The target is a site-specific integrase from Verrucomicrobiaceae, possibly a single domain of it; enzymes of this kind cut and rejoin DNA. The binder is a 63-residue minibinder.

Target sequence: MKMRSLYDGVGDRKYTSFAERLAFFEVASALTNPRHRLFCLVLLNTGCRISEALGLQRAHVDWGGGSLVFLTLKQRGDINYRPVPVPDALIESLLALPVAEDGYLFNFGRTTGWKIIKACMKSAGIGGIKATPKGLRHGYAIGCVSIGLVQSKIQELLGHKRAETTSIYTTHITEDIRMQFHKIWLIQP

Starting binder sequence: MSEEEKEEIIKEFLEHLLDMIEEFVEQLEDSEGMSKEDIKDIFEEFLSEVEEASKVYGKLLNQ

Folding the sequences together gives this model.
Amino acid sequence: MKMRSLYDGVGDRKYTSFAERLAFFEVASALTNPRHRLFCLVLLNTGCRISEALGLQRAHVDWGGGSLVFLTLKQRGDINYRPVPVPDALIESLLALPVAEDGYLFNFGRTTGWKIIKACMKSAGIGGIKATPKGLRHGYAIGCVSIGLVQSKIQELLGHKRAETTSIYTTHITEDIRMQFHKIWLIQP
Amino acid sequence: MSEEEKEEIIKEFLEHLLDMIEEFVEQLEDSEGMSKEDIKDIFEEFLSEVEEASKVYGKLLNQ
Repeated sequence: MKMRSLYDGVGDRKYTSFAERLAFFEVASALTNPRHRLFCLVLLNTGCRISEALGLQRAHVDWGGGSLVFLTLKQRGDINYRPVPVPDALIESLLALPVAEDGYLFNFGRTTGWKIIKACMKSAGIGGIKATPKGLRHGYAIGCVSIGLVQSKIQELLGHKRAETTSIYTTHITEDIRMQFHKIWLIQP
Repeated sequence: MSEEEKEEIIKEFLEHLLDMIEEFVEQLEDSEGMSKEDIKDIFEEFLSEVEEASKVYGKLLNQ
């Protein structure tokens, strides 16, 4: 498996484009179950892994810092947290969730979370290899590149220990530089 | 249940399994100085997730 490419062996994108992220956002925002809705929006706006979203507790919603604080490592003896900035409206919505005694924001397992994402992808018209939580995570990372974040910041946001793991995004020519290319393209309309 | 419905359930399970495998491999590749205990913890979490998924999809196929 070619872990260092954002395209698969037949040339299909492994990441969601901005247009696809917007379509996913619109579908997810229409979900009536608030935990399902907010679960999708957390993945979309942070690029976190499903397991990291499912591990979020009310205590990890940092209202004062405007962030969600993820546990990055599950290694024995080592606990690392990473803050990821998110919209204020997402923080307010998450804090409004009634939480159980254990403090967890989401009350379902990985398979349920996976099925929620797949259903939203289908409704949004997103198919193929990118129609997964991984595709959202890749799309988030490409979005960070397109707004000019440096690799070390993207590495922190995604929870990568190795810079090489993050370099797949920053060495990729992002699809979003299309507007800049209009300055040099020559074609009759 | 129709054969088409069974095939969709199996496809979804396989897609989910591949996603879990890719995450597991990424965690191994992203590590620096990983101890045997760290590798074991990552592998046990992966197995737990596969077992949970297998039970869910197994019930769907046998209902």

The site on the target is strongly basic. Arg49, Arg76, Arg110, Lys115, Lys118, Lys134, Lys161 and Arg162 all line it, with Trp114, Thr111 and Leu73 offering less polar surface. The binder brings two helices. Helix 1 carries a row of acids (Glu12, Glu15, Asp19, Glu23, Glu26, Asp30) along with His16 and Met20, while helix 2 adds Glu49, Glu52, Val56 and Tyr57 around the target's Arg110 and Thr111.

Every structure and every change in binding described here comes out of a computational model; none of it has been observed in an experiment. Each step changes the template, which is the best design so far, and the starting design is the first template.

### Step 1: p.Glu12Asn

Glu12 sits on binder helix 1 and forms a salt bridge with the target's Lys115. Asparagine is polar but uncharged. True or false: relative to the template, p.Glu12Asn would favor binding to the target?

False; the mutation is predicted to disfavor binding, and the template stays. Asn12 hydrogen-bonds to Trp114 instead, but the salt bridge is gone, as is a hydrogen bond from the backbone of binder Glu29 to Arg162. Losing the negative charge beside a lysine is the likely cost.

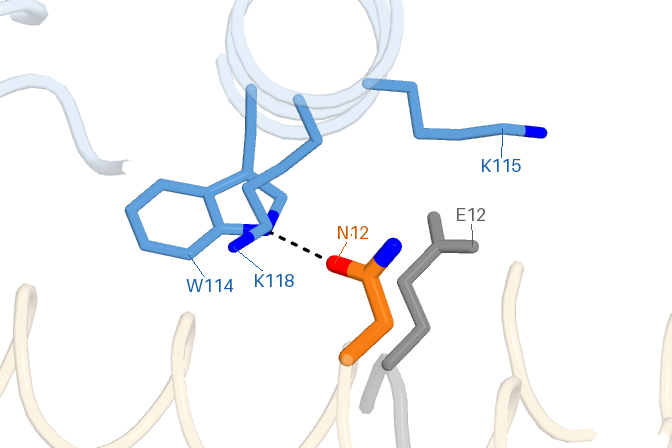
Close-up of p.Glu12Asn with target residues Trp114, Lys115 and Lys118; the old side chain is gray, the new one orange and the target's residues blue. The close-ups each come from a single predicted structure, whose polar contacts are dashed; the discussion ignores those that don't recur across predictions.

### Step 2: p.Glu15Arg

One helical turn along, binder Glu15 rests against the target's Trp114 and pairs with Lys118. The mutation swaps its negative charge for a positive one. True or false: p.Glu15Arg strengthens binding to the target?

False; binding is predicted to get much weaker, so Glu15 stays. Arg15 keeps only a marginal contact with Trp114 and has no partner at Lys118. Like charges repelling each other would explain it.

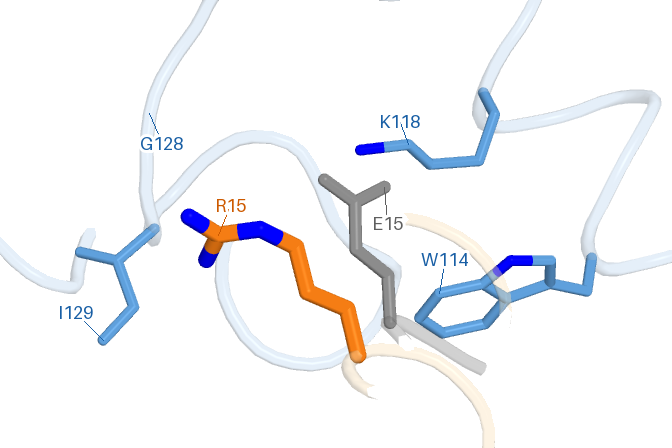
Close-up of p.Glu15Arg with target residues Trp114, Lys118, Gly128 and Ile129.

### Step 3: p.Glu26Ala

Glu26, in the middle of the helix 1 interface, forms salt bridges with the target's Arg49 and Lys134. Alanine cuts the side chain down to a methyl group. Compared with the template, has the p.Glu26Ala version improved binding?

No, predicted binding declines sharply, and the template is unchanged. The model does not settle on a reliable pose, so there are no new contacts to read. Alanine cannot replace either salt bridge, which is probably a large part of the loss.

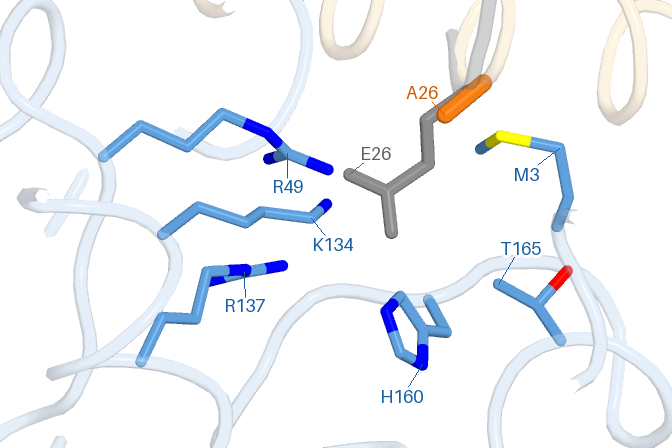
Close-up of p.Glu26Ala, laid onto the earlier design's pose, with target residues Met3, Arg49, Lys134, Arg137, His160 and Thr165.

### Step 4: p.Glu22Gln

Glu22 lies at the margin of the interface, with only a slight contact to the target's Lys134. Glutamine has nearly the same shape without the charge. Is the p.Glu22Gln variant predicted to be an improvement on the template?

No, the two are roughly equal in the prediction, and the template keeps Glu22. Gln22 makes no lasting contact with the target, while the neighboring binder residue Gln27 now touches Leu73. A side chain that contributes so little probably has little to lose.

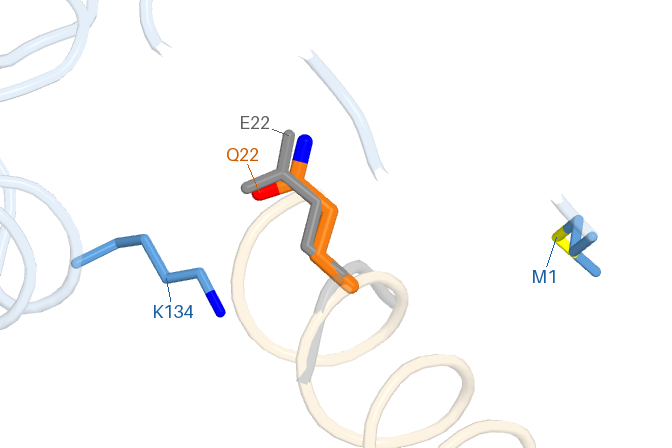
Close-up of p.Glu22Gln with target residues Met1 and Lys134.

### Step 5: p.Met34Gln

Met34 is in the loop between the binder's helices, where it just grazes the target's Gln75. The mutation trades a greasy side chain for a polar one of similar length. With p.Met34Gln, is binding to the target tightened or loosened?

Loosened, and by a wide margin, according to the model; Met34 stays. The pose is too uncertain to interpret, and Met34's slight contact does not account for so large a drop. The reason remains open.

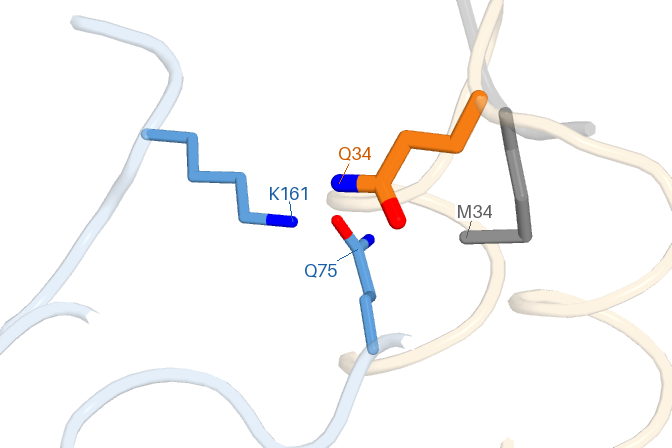
Close-up of p.Met34Gln, laid onto the earlier design's pose, with target residues Gln75 and Lys161.

### Step 6: p.Glu12Asp

Back to position 12, where the template still has Glu12 paired with the target's Lys115. Aspartate keeps the charge on a side chain one carbon shorter. True or false: relative to the template, p.Glu12Asp would favor binding?

True, says the prediction, and by a clear step. Asp12 keeps the salt bridge with Lys115 and adds a hydrogen bond to Trp114. Asn12 made that hydrogen bond too, but without the charge, so having both together is the likely advantage. The mutation is carried forward, and the template now contains Asp12.

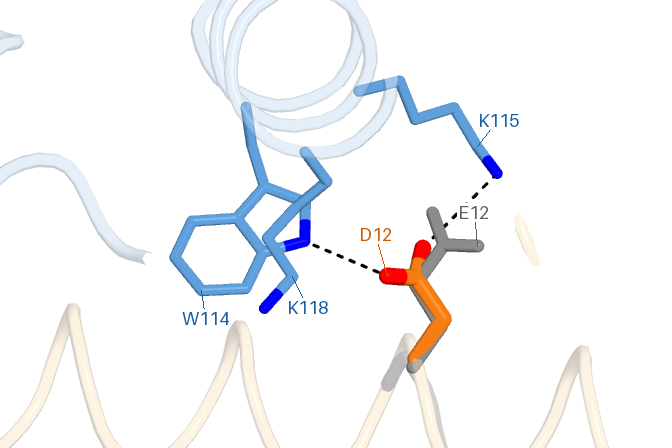
Close-up of p.Glu12Asp with target residues Trp114, Lys115 and Lys118.

### Step 7: p.Glu26Tyr

In the new template, binder Glu26 forms salt bridges with the target's Arg49, Lys134 and Arg137, plus a hydrogen bond to His160. Tyrosine offers a large aromatic ring instead. True or false: p.Glu26Tyr strengthens binding to the target?

False; predicted binding gets much weaker, and Glu26 remains. Tyr26 lies against Arg4 and makes none of the old contacts. A neutral ring cannot balance the charge of this basic cluster, which likely matters more than its added bulk.

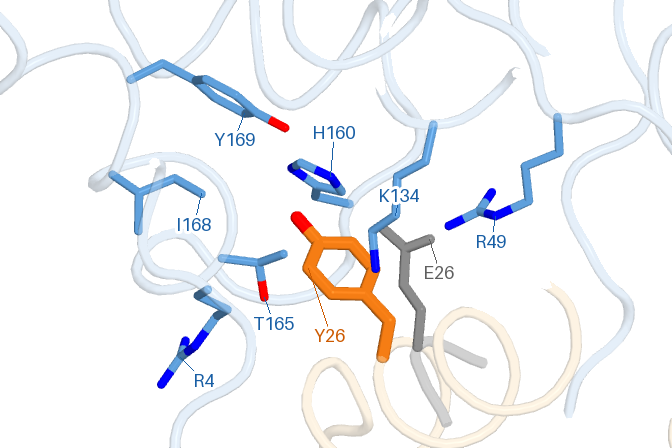
Close-up of p.Glu26Tyr with target residues Arg4, Arg49, Lys134, His160, Thr165, Ile168 and Tyr169.

### Step 8: p.Glu49Arg

Glu49, on binder helix 2, lies against the target's Arg110 and forms a salt bridge with it. The mutation reverses its charge. Compared with the template, does the p.Glu49Arg version bind better?

No, the model predicts a large decline, and the template holds. It offers no dependable pose, so the fate of Arg49 on the binder is unknown. Placing one arginine opposite another is the probable problem.

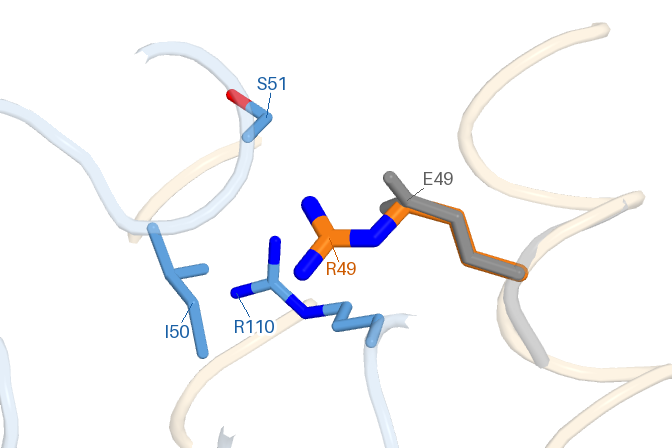
Close-up of p.Glu49Arg, laid onto the earlier design's pose, with target residues Ile50, Ser51 and Arg110.

### Step 9: p.Glu26Lys

Position 26 again, with binder Glu26 still serving the target's Arg49, Lys134, Arg137 and His160. This time the replacement is positively charged. Is the p.Glu26Lys variant predicted to be an improvement on the template?

No, it is a long step backward in the prediction, and Glu26 is retained. Again the pose cannot be trusted. Lysine would add positive charge where the target already has plenty, so repulsion is a reasonable inference.

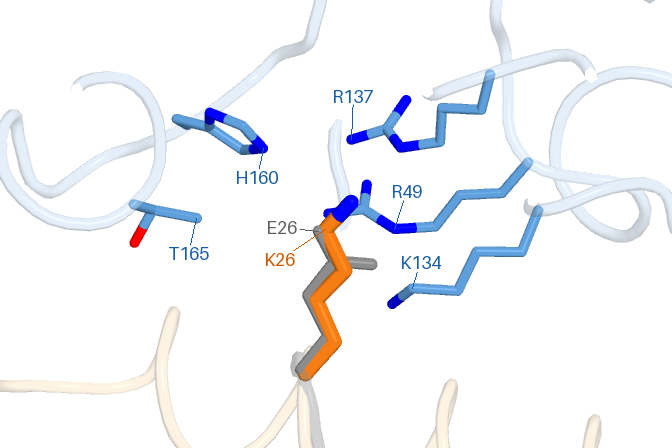
Close-up of p.Glu26Lys, laid onto the earlier design's pose, with target residues Arg49, Lys134, Arg137, His160 and Thr165.

### Step 10: p.Gln27Met

Next door, binder Gln27 touches the target's Leu73. Methionine is similar in length but hydrophobic, which on paper looks compatible with a leucine. With p.Gln27Met, is binding tightened or loosened?

Loosened, and heavily so, in the model's estimate; Gln27 stays. The whole binder shifts, and Met27 ends up against Arg110 rather than Leu73. The salt bridge from binder Glu29 to Arg4 and the contact from binder Tyr57 to Lys115 both disappear. The loss probably reflects this new placement, though the contacts do not show what triggers it.

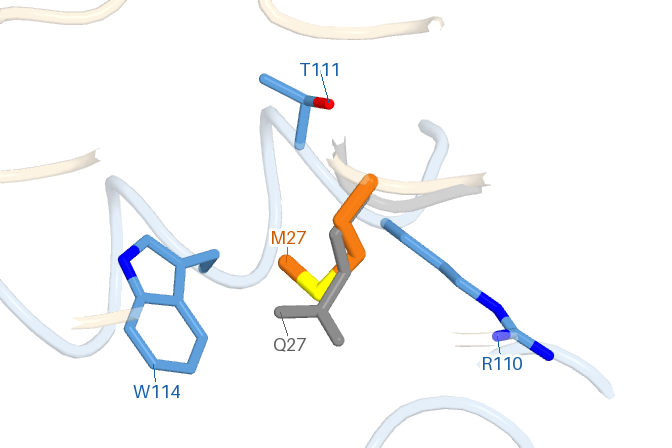
Close-up of p.Gln27Met, with the old binder laid onto the new pose, and target residues Arg110, Thr111 and Trp114.

### Step 11: p.Glu23Leu

Glu23 on binder helix 1 touches the target's Arg49, hydrogen-bonds to Ser51 and forms a salt bridge with Arg110. Leucine can do only the first of these. True or false: relative to the template, p.Glu23Leu would favor binding?

False; it is predicted to disfavor binding, and Glu23 stays. Leu23 still touches Arg49 and gains Leu73, but both polar interactions are lost. So are the Glu29 backbone hydrogen bond to Arg162 and the Tyr57 contact with Lys115. One hydrophobic contact apparently does not make up for the missing charge.

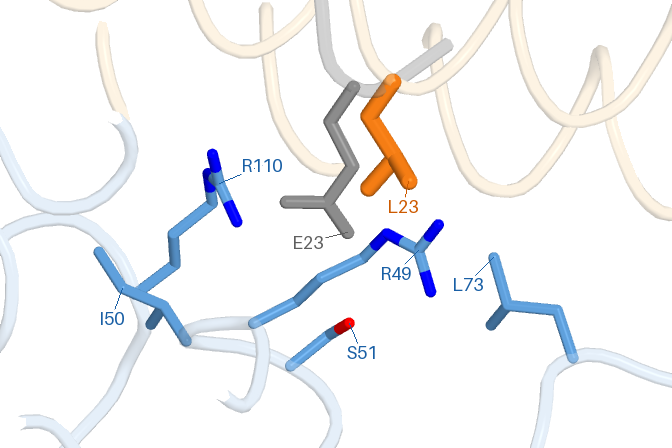
Close-up of p.Glu23Leu with target residues Arg49, Ile50, Ser51, Leu73 and Arg110.

### Step 12: p.Met20Lys

Met20 is a hydrophobic residue amid the acids of binder helix 1, and it lies along the target's Arg110. Lysine is also long and flexible, but charged. True or false: p.Met20Lys strengthens binding to the target?

False; binding is predicted to weaken greatly, and Met20 stays in the template. No reliable pose emerges. A positive charge next to Arg110 would be expected to repel it.

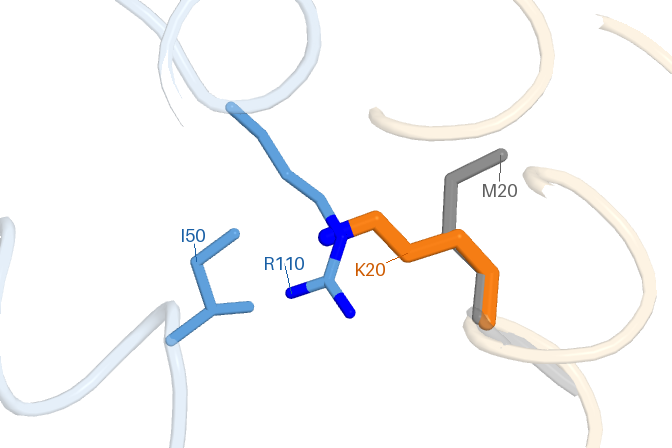
Close-up of p.Met20Lys, laid onto the earlier design's pose, with target residues Ile50 and Arg110.

### Step 13: p.Glu49Ser

Binder Glu49 still has its salt bridge with the target's Arg110. Serine is small and neutral, so this mutation removes the charge without reversing it. Compared with the template, has p.Glu49Ser improved binding?

No, the predicted decline is again large, and Glu49 remains. The pose is unreliable here too. Since serine brings no repulsive charge, the loss of the acid itself is the likelier cause.

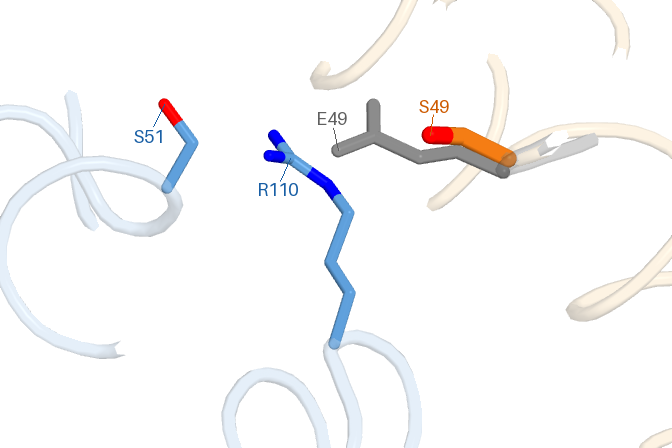
Close-up of p.Glu49Ser, laid onto the earlier design's pose, with target residues Ser51 and Arg110.

### Step 14: p.Asp19Ser

Asp19, on binder helix 1, forms a salt bridge with the target's Arg110 and touches Trp114. Serine is about as small but uncharged. Is the p.Asp19Ser variant predicted to be an improvement on the template?

Yes, a clear one, and it is carried forward, so the template now holds Asp12 and Ser19. Ser19 keeps the Trp114 contact and gives up the salt bridge. Elsewhere, binder Asp30 now touches Thr165 and Ile42 touches Leu73, while Glu23 loses its hydrogen bond to Ser51. Arg110 still has Glu23 and Glu49 nearby, which may make a third acid dispensable, but the contacts do not fully explain the gain.

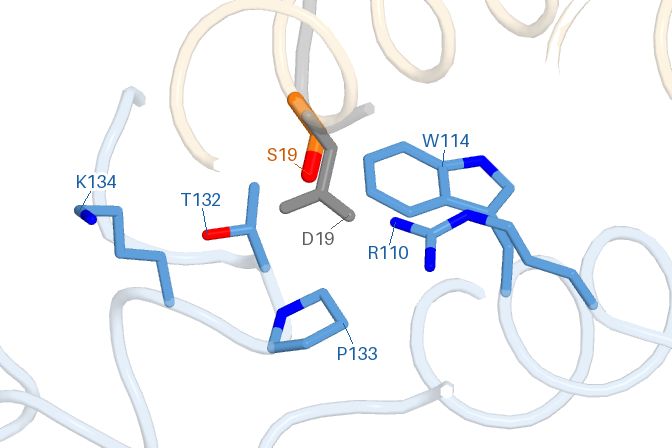
Close-up of p.Asp19Ser with target residues Arg110, Trp114, Thr132, Pro133 and Lys134.

### Step 15: p.Glu15Leu

Binder Glu15 still touches the target's Trp114 and pairs with Lys118. Leucine can keep the first contact but not the second. With p.Glu15Leu, is binding tightened or loosened?

Loosened, and strongly, by the model's reckoning; Glu15 stays. Leu15 does hold on to Trp114, and new hydrogen bonds link Ser19 to Arg110 and Glu23 to Ser51. However, binder Asp30 loses His160 and its hydrogen bonds to the backbone of Lys161 and Arg162. The missing charge opposite Lys118 probably contributes, as it would for Arg15.

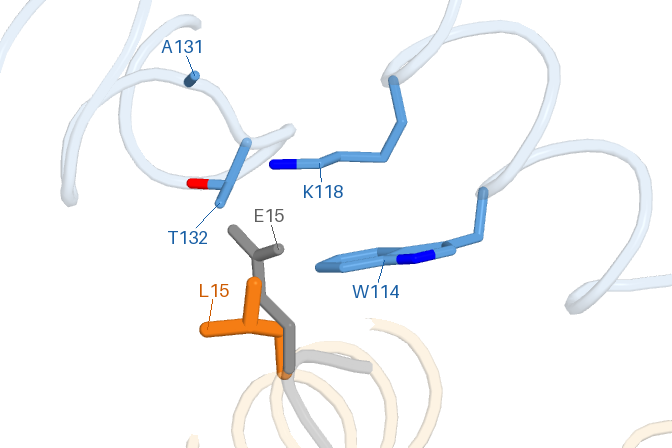
Close-up of p.Glu15Leu with target residues Trp114, Lys118, Ala131 and Thr132.

### The final design

The best design overall is the template from step 14, p.Glu12Asp/p.Asp19Ser. It is predicted to bind far better than the starting design, and its modelled interface is a confident one.

Final binder sequence: MSEEEKEEIIKDFLEHLLSMIEEFVEQLEDSEGMSKEDIKDIFEEFLSEVEEASKVYGKLLNQ

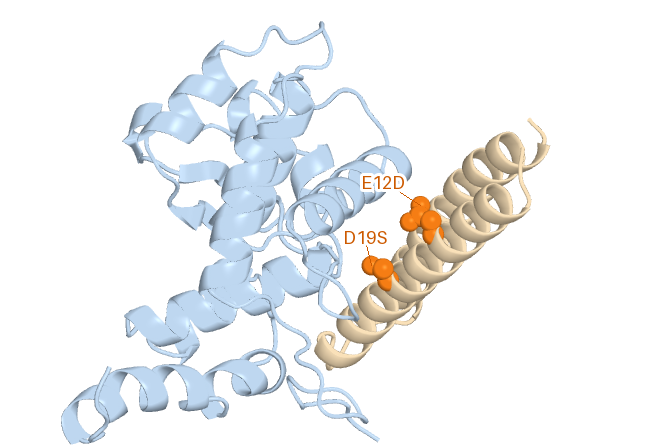
The whole final complex, with the target in pale blue, the binder in pale orange and the side chains that differ from the start, Asp12 and Ser19, as orange spheres.

### What this target wants from a binder

Above all, the predictions favor well-placed negative charge. Glu26 is the clearest case: alanine, tyrosine and lysine all fail badly there, opposite the target's Arg49 and Lys134. Glu49 and Glu23 both serve Arg110, and every replacement tried at either one is predicted to hurt. Glu15 needs its acid for Lys118, since keeping Trp114 company is not enough. At position 12, the shorter acid is favored over glutamate, and the neutral asparagine is disfavored.

More acid is not always better, though. At position 19, next to Trp114, small and neutral serine is preferred to aspartate, while Glu22 at the edge can lose its charge at little predicted cost.

The uncharged positions matter too. Met20 beside Arg110 should not become lysine, and the predictions favor keeping Met34 in the loop and Gln27 near Leu73, even though the contacts do not fully say why. Asp30, which reaches Thr165 and the backbone of Lys161 and Arg162, was never varied, so its importance is only suggested by its contacts.

What to avoid, then, is positive charge facing this basic surface, and hydrophobic side chains put where an acid is already paired with an arginine or lysine.